User: The target is a helix-turn-helix transcriptional regulator from Pseudomonadota: MKKKSSTLFGRRLREARLRFGIPQDKLGVRIGLDEHTASARISRYETGENEPPFGTAVNLAEVLCLPAAYFYCEDDELAELVLAWPHLSPAVRKKIKALIPTGLVDQ

The starting minibinder is: SLSEKEIKERIKKALERLKKYYPEDPERVSKAEEVLKKAKGSSIEEVIERLMEGGESQPPFGDVPYEFVNQ

Folding the sequences together gives this model.
Amino acid sequence: MKKKSSTLFGRRLREARLRFGIPQDKLGVRIGLDEHTASARISRYETGENEPPFGTAVNLAEVLCLPAAYFYCEDDELAELVLAWPHLSPAVRKKIKALIPTGLVDQ
Amino acid sequence: SLSEKEIKERIKKALERLKKYYPEDPERVSKAEEVLKKAKGSSIEEVIERLMEGGESQPPFGDVPYEFVNQ
């Protein structure tokens, strides 16, 4: 029926799972959900019907190989940077940080 | 829009993923291939998303909804 989420977390999860290419039931089993309920439980997270506890969000992030912060990032542009960050070389990360004005964090 | 070559590659990738995740269910892969061959190019991604929802030993929908395939 409805595939789009009513929540930020749910939308981020569905996008990440489909990018990773894993079915809902298999994702649920990998984070320790019972095989017989895994698909329904993941589906309810994706639609926003249920909100997972943070420990579950961390487990989802680990299986999907992304930072848990991605699920909570409202800004789409920032979310894409969060996804990319673990894959950037140290040299690229250093260049990105050099573009941030000194003292921005101290303000 | 996707070219015919890009559509074929996406179908191949989706079938490989289903085979990887459901090795004990060859009928799931056969049915998915049948559905994907009938799907309109513009709906191919939605069909793939439906096939990747899982849950039971069969896809959540026995058949792809009519609006996703040619009549």
């Amino acid at each position: 029926m409805k595939k789009k989420s009513s929540t930020l977390f749910g939308r981020r999860l569905r996008e990440a799972r489909l990018r990773f290419g894993i079915p809902q039931d298999k994702l649920g089993v990998r984070i320790g959900l019972d095989e017989h309920t895994a698909s329904a439980r993941i589906s309810r997270y994706e639609t926003g019907e249920n909100e997972p506890p943070f420990g579950t969000a961390v487990n989802l992030a680990e299986v999907l190989c992304l930072p848990a912060a991605y699920f909570y990032c409202e800004d789409d542009e920032l979310a894409e940077l969060v996804l990319a960050w673990p894959h950037l070389s140290p040299a690229v990360r250093k260049k990105i940080k050099a573009l941030i004005p000194t003292g921005l964090v101290d303000q | 829009s996707l070219s015919e070559k890009e559509i074929k590659e996406r179908i191949k990738k989706a079938l490989e993923r289903l085979k990887k995740y459901y090795p004990e269910d060859p009928e799931r892969v056969s049915k998915a291939e049948e559905v994907l061959k009938k799907a309109k190019g513009s709906s191919i991604e939605e069909v793939i998303e439906r096939l990747m929802e899982g849950g039971e030993s069969q896809p959540p929908f026995g058949d792809v909804p009519y609006e996703f395939v040619n009549q």

Where do they meet?

Expert: The site centres on the target's G21, I22 and P23 loop, flanked by helical residues including R14, R17, Q24, D25 and K26. The binder approaches mainly with helices 1 and 3. Nothing here is measured: structures are predicted, and each effect is judged from the modelled interface.

User: Does K13R/R17N in the binder disrupt association?

Expert: No, it is predicted to promote it. In helix 1, K13 has no steady contact, whereas R13 hydrogen-bonds to the backbone of target R19. Binder N17 rests on target G21, as the arginine did. The new bond may explain the gain, though neither edit is tested alone. This mutant becomes the parent sequence.

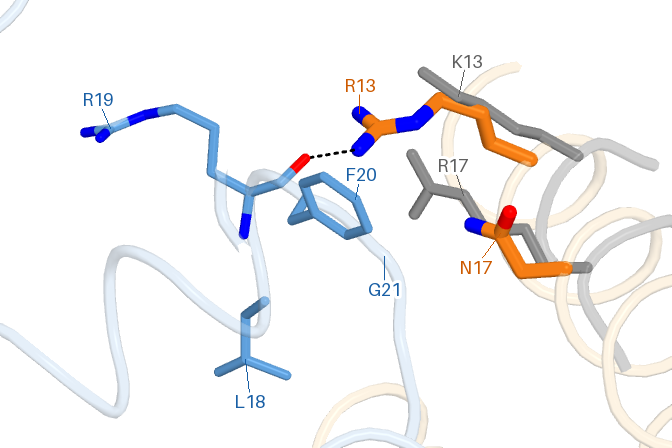
R17N and K13R near target R19 and G21, with old side chains gray, new ones orange and target residues blue. Each close-up shows one of several predicted models, with close polar atoms joined by dashes; some don't hold up in repeat predictions, and the text doesn't count them.

User: What would you expect N17H/Y22D/E49M/M52I to do to binding?

Expert: Probably weaken it greatly, with no reliable pose predicted. In the parent sequence, binder Y22 hydrogen-bonds to target D25, E49 forms a salt bridge with target R14, and M52 covers the target loop. The edits remove that bridge and could set an aspartate against D25, but no single cause stands out.

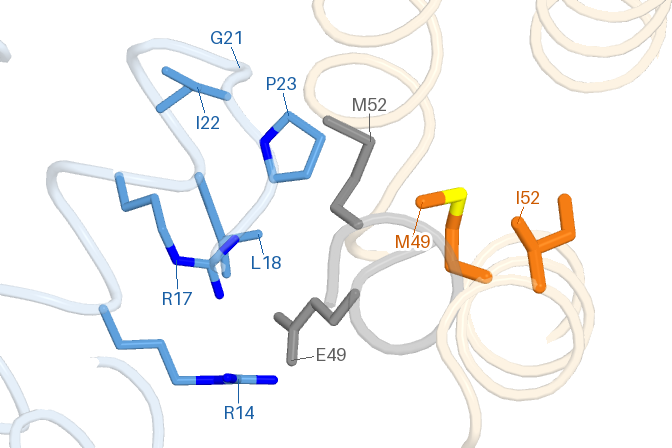
M52I and E49M, overlaid on the earlier pose, near target R14, L18 and G21 to P23.

User: True or false: E46L/M52W makes the binder weaker.

Expert: True, it is predicted to be far weaker, with no dependable placement. Binder E46 has no steady contact, so suspicion falls on position 52 in helix 3, where tryptophan may be too bulky to fit against the target loop.

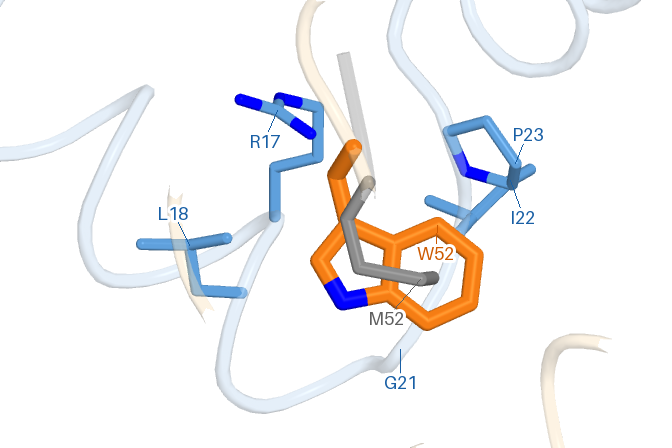
M52W beside target R17, L18 and G21 to P23.

User: Is E53D harmful or helpful to the complex?

Expert: Helpful, in the prediction, and it is carried forward. Binder E53 forms a salt bridge with target R14, while D53 bridges both R14 and R17, still packing on Q24. The shorter side chain seems to place its charge better, despite target E46 nearby. Elsewhere, binder R13 gains a hydrogen bond to target F20's backbone, and binder G55 loses one to target D25.

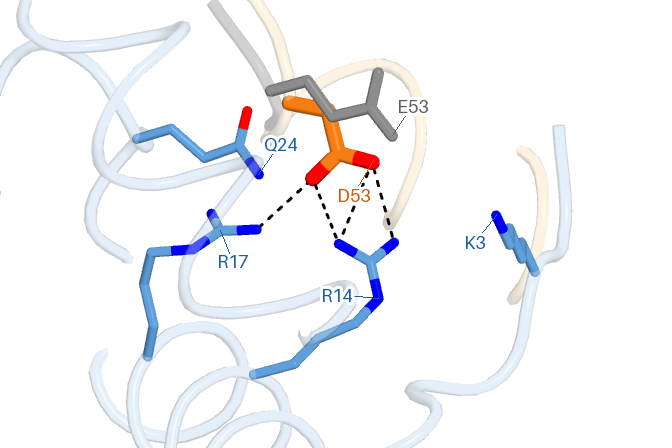
E53D with target K3, R14, R17 and Q24.

User: For binding, is Y21W/M52F/E56L/F68Y an upgrade or a downgrade?

Expert: A predicted upgrade, and the new parent sequence. Binder W21 keeps the tyrosine's packing on target I22, P23 and K26, reaches R30, and hydrogen-bonds to G21's backbone, as its larger ring and NH allow. Binder F52 keeps the methionine's contacts, including backbone hydrogen bonds to target R17 and Q24. In the binder's loops, L56 only grazes target D25 and Y68 has no steady contact. W21 is a plausible contributor, but is not isolated.

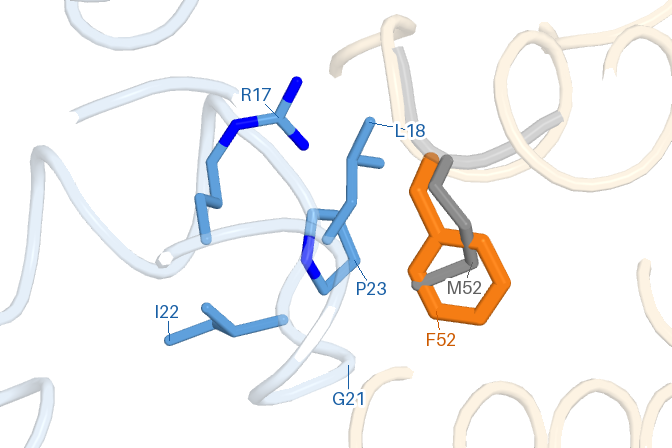
M52F against target R17, L18 and G21 to P23.

User: Does N17L/E24D/D53E/L56K disrupt association?

Expert: Yes, the model expects weaker association. Binder L17 only brushes target G21, D24 makes no steady contact, and K56 hardly reaches target E35. Returning to glutamate at 53 loses salt bridges to target K2, R14 and R17, which fits the earlier preference for aspartate.

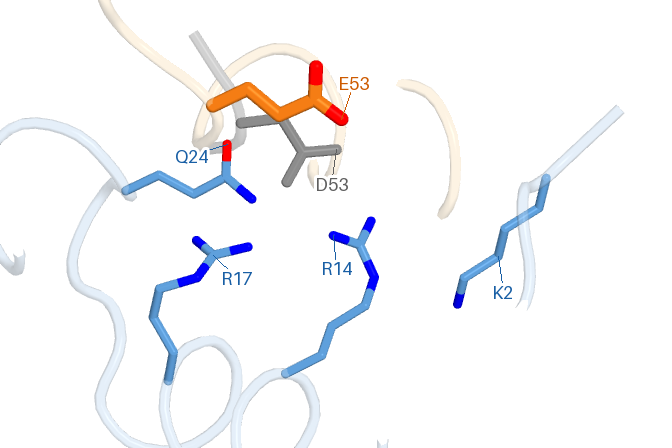
D53E with target K2, R14, R17 and Q24.

User: How would R13W/F52D/G55E affect binding strength?

Expert: It would probably weaken it sharply, and the pose shifts. Binder W13 trades the bond to target R19 for packing on G21, while E55 just skims target S39. Binder D52 touches target L18 but gives up G21, I22 and P23. A small, charged side chain is likely a poor cover for that nonpolar patch.

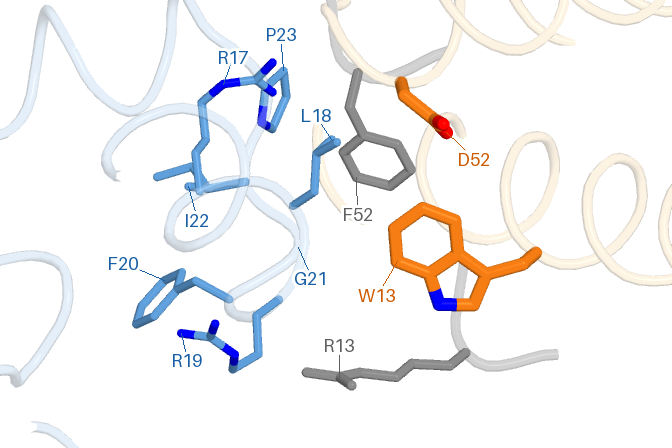
F52D and R13W along target R17 to P23.

User: True or false: R13E/W21Y/Y22R weakens the binder.

Expert: True, predicted binding falls steeply and no trustworthy pose emerges. Glutamate cannot donate binder R13's hydrogen bond, and arginine at 22 replaces a ring packed on target P23 with a positive charge near K26. Tyrosine at 21 is compatible with the starting pose, so it seems unlikely to explain everything.

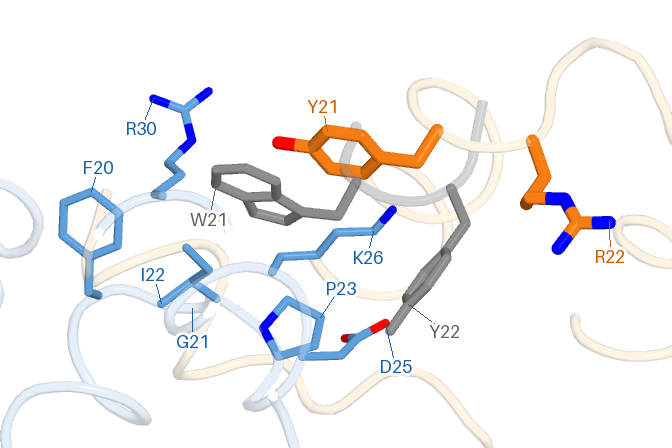
W21Y and Y22R, overlaid on the earlier pose, near target P23, D25, K26 and R30.

User: Does L56Y help or harm the complex?

Expert: It is predicted to harm it. The binder's loop loses its faint touch on target D25, and binder N17 loses its packing on target G21. These small changes do not clearly explain the drop.

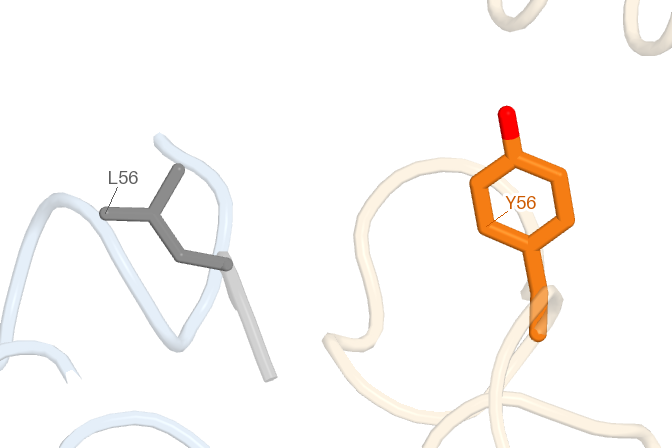
L56Y, with the old binder overlaid on the new pose and no target residue close enough to draw.

User: Is E45Q/R50Y an upgrade or a downgrade?

Expert: A computed upgrade, so both edits join the parent sequence. Neither helix 3 position touches the target steadily before or after, leaving the gain unexplained by contacts.

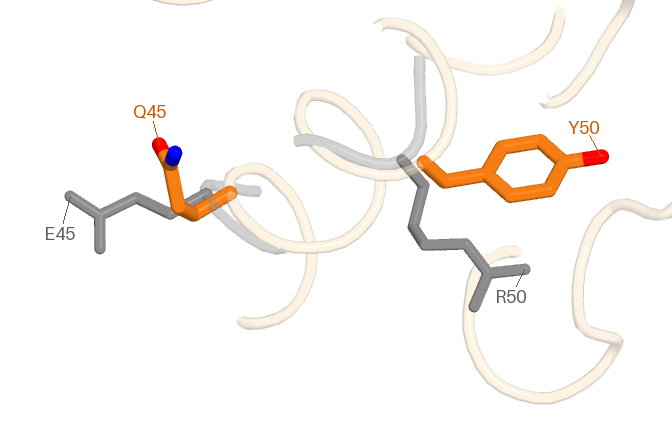
R50Y and E45Q, with no target residue close enough to draw.

User: Does R13K/F52M disrupt association?

Expert: No, predicted association is essentially unaffected, and the parent sequence stays. Binder K13 loses the hydrogen bond to target R19, while M52 keeps the phenylalanine's contacts and adds target L18. Either both edits matter little or their effects cancel.

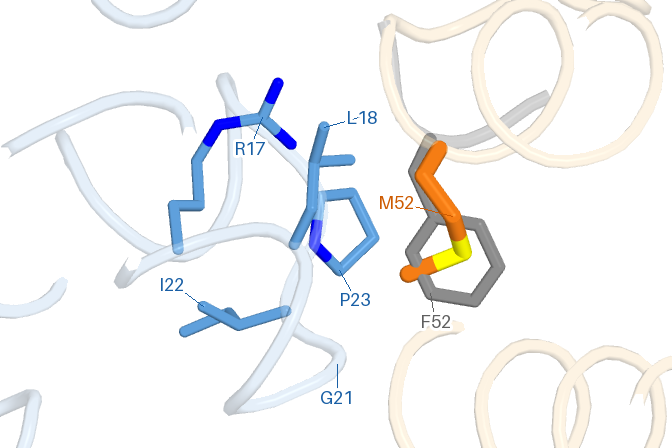
F52M against target R17, L18 and G21 to P23.

User: What should W21F/E49S/D53I do to binding?

Expert: Probably weaken it severely, and the model cannot place the binder with confidence. Phenylalanine lacks the NH that binder W21 offers target G21. The other edits remove both acids that pair with target R14, one of which also holds R17, so lost charge pairing is a likely factor.

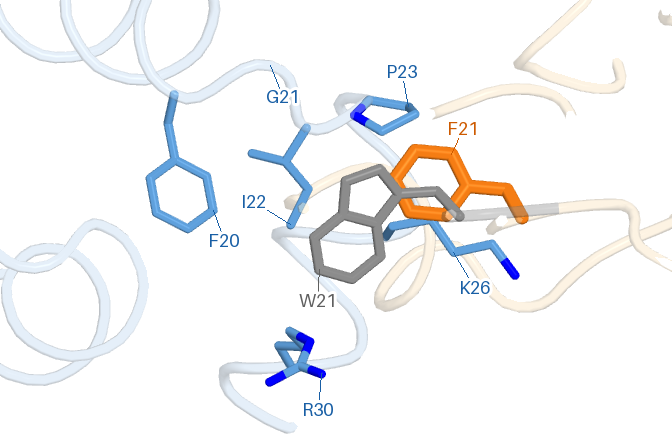
W21F, overlaid on the earlier pose, near target G21 to P23, K26 and R30.

User: True or false: S30K/S43Y/F61K makes the binder weaker.

Expert: False, it is predicted to bind more strongly and becomes the parent sequence. Binder F61 has no steady contact, but K61 hydrogen-bonds from its loop to target S39. Binder positions 30 and 43 make no steady contact either way. The new bond may help, though the three edits share the result.

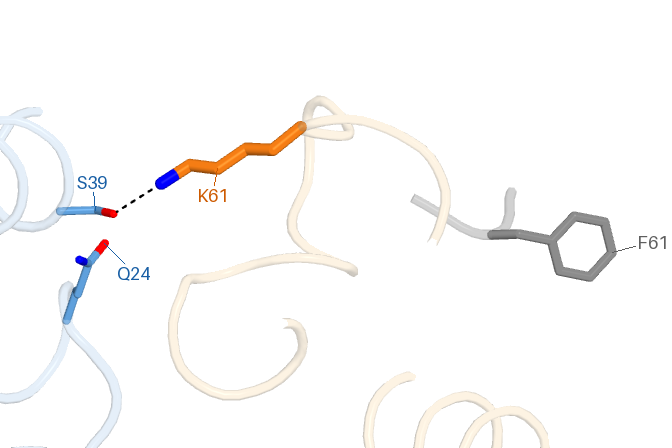
F61K near target Q24 and S39, with the old binder overlaid on the new pose.

User: Is W21Y/Y22M harmful or helpful?

Expert: Very harmful, by prediction, leaving no convincing pose. Binder W21 and Y22 together cover target I22, P23, D25, K26 and R30. The edits shrink one ring and remove the other, along with the hydroxyl able to bond to D25, which plausibly undoes this patch.

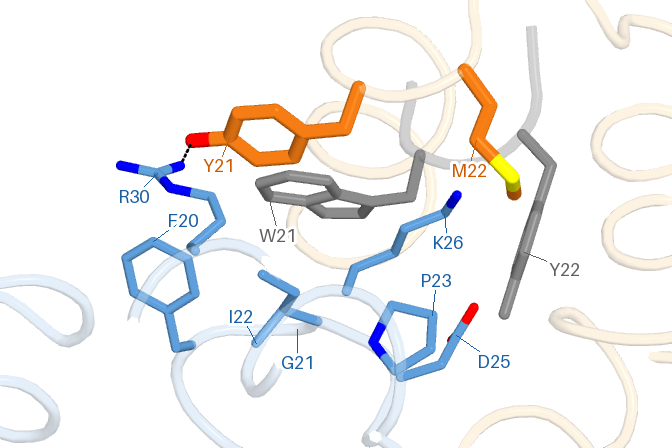
W21Y and Y22M near target G21 to P23, D25, K26 and R30.

User: Is E46Q/D53Y an upgrade or a downgrade?

Expert: A large predicted downgrade, with the pose uncertain. Binder E46 has no steady contact, so the likelier cause is the bulky, neutral tyrosine at 53, which cannot form the aspartate's salt bridges with target R14 and R17.

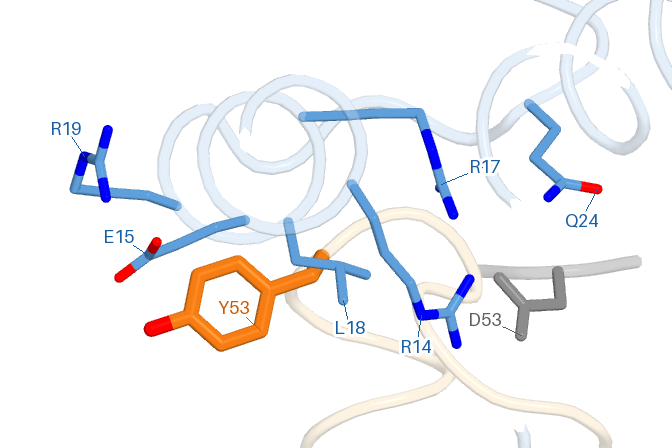
D53Y, overlaid on the earlier pose, near target R14, R17 and Q24.

User: Does Y22F/E46F/F52Y/D53M disrupt association?

Expert: Yes, the predicted disruption is severe, and no reliable pose remains. The binder loses Y22's hydroxyl for target D25 and D53's charge for the target arginines, while position 52 gains a hydroxyl near the nonpolar loop. Any of these could contribute.

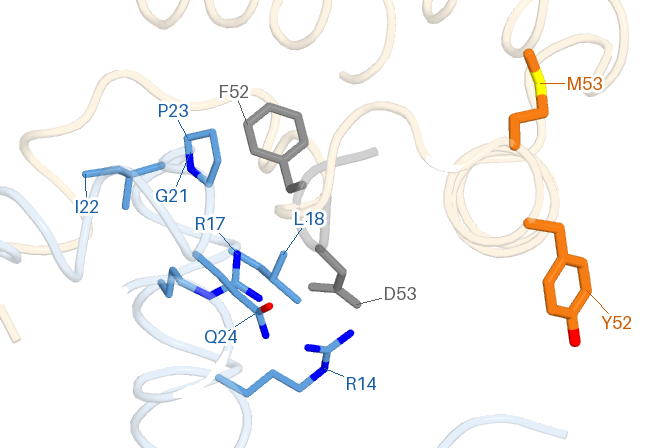
F52Y and D53M, overlaid on the earlier pose, near target R14, R17 and G21 to Q24.

User: Which design comes out best, and what does this target want?

Expert: The parent sequence after S30K/S43Y/F61K is predicted to bind far better than the start, with a confidently modelled interface: SLSEKEIKERIKRALENLKKWYPEDPERVKKAEEVLKKAKGSYIQEVIEYLFDGGLSQPPKGDVPYEYVNQ

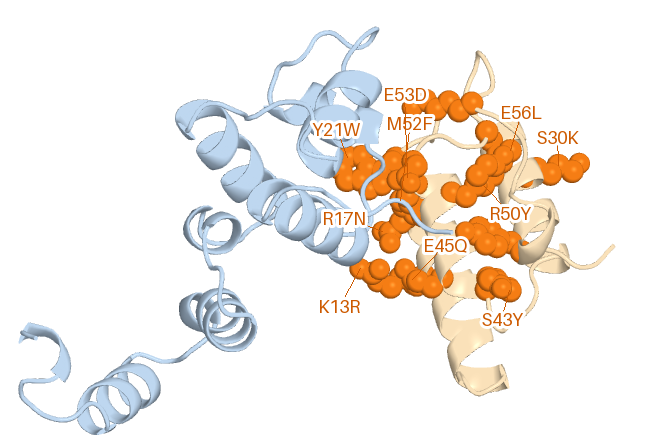
The final complex, with the target pale blue, the binder pale orange and side chains that differ from the start as orange spheres.

The predictions favor covering the target's G21 to P23 loop with phenylalanine or methionine at binder position 52 and tryptophan at 21, beside a tyrosine at 22 that bonds to target D25. They favor acids at binder 49 and 53 facing the target arginines, with the clearest evidence for aspartate over glutamate at 53. At the edges, binder R13 and K61 donate hydrogen bonds and N17 rests on target G21, though their individual value is uncertain.

The predictions argue against removing those acids, replacing Y22, or putting aspartate, isoleucine, tryptophan or tyrosine at 52, although each of those changes comes bundled with others. Tyrosine at binder 56 is unfavorable on its own.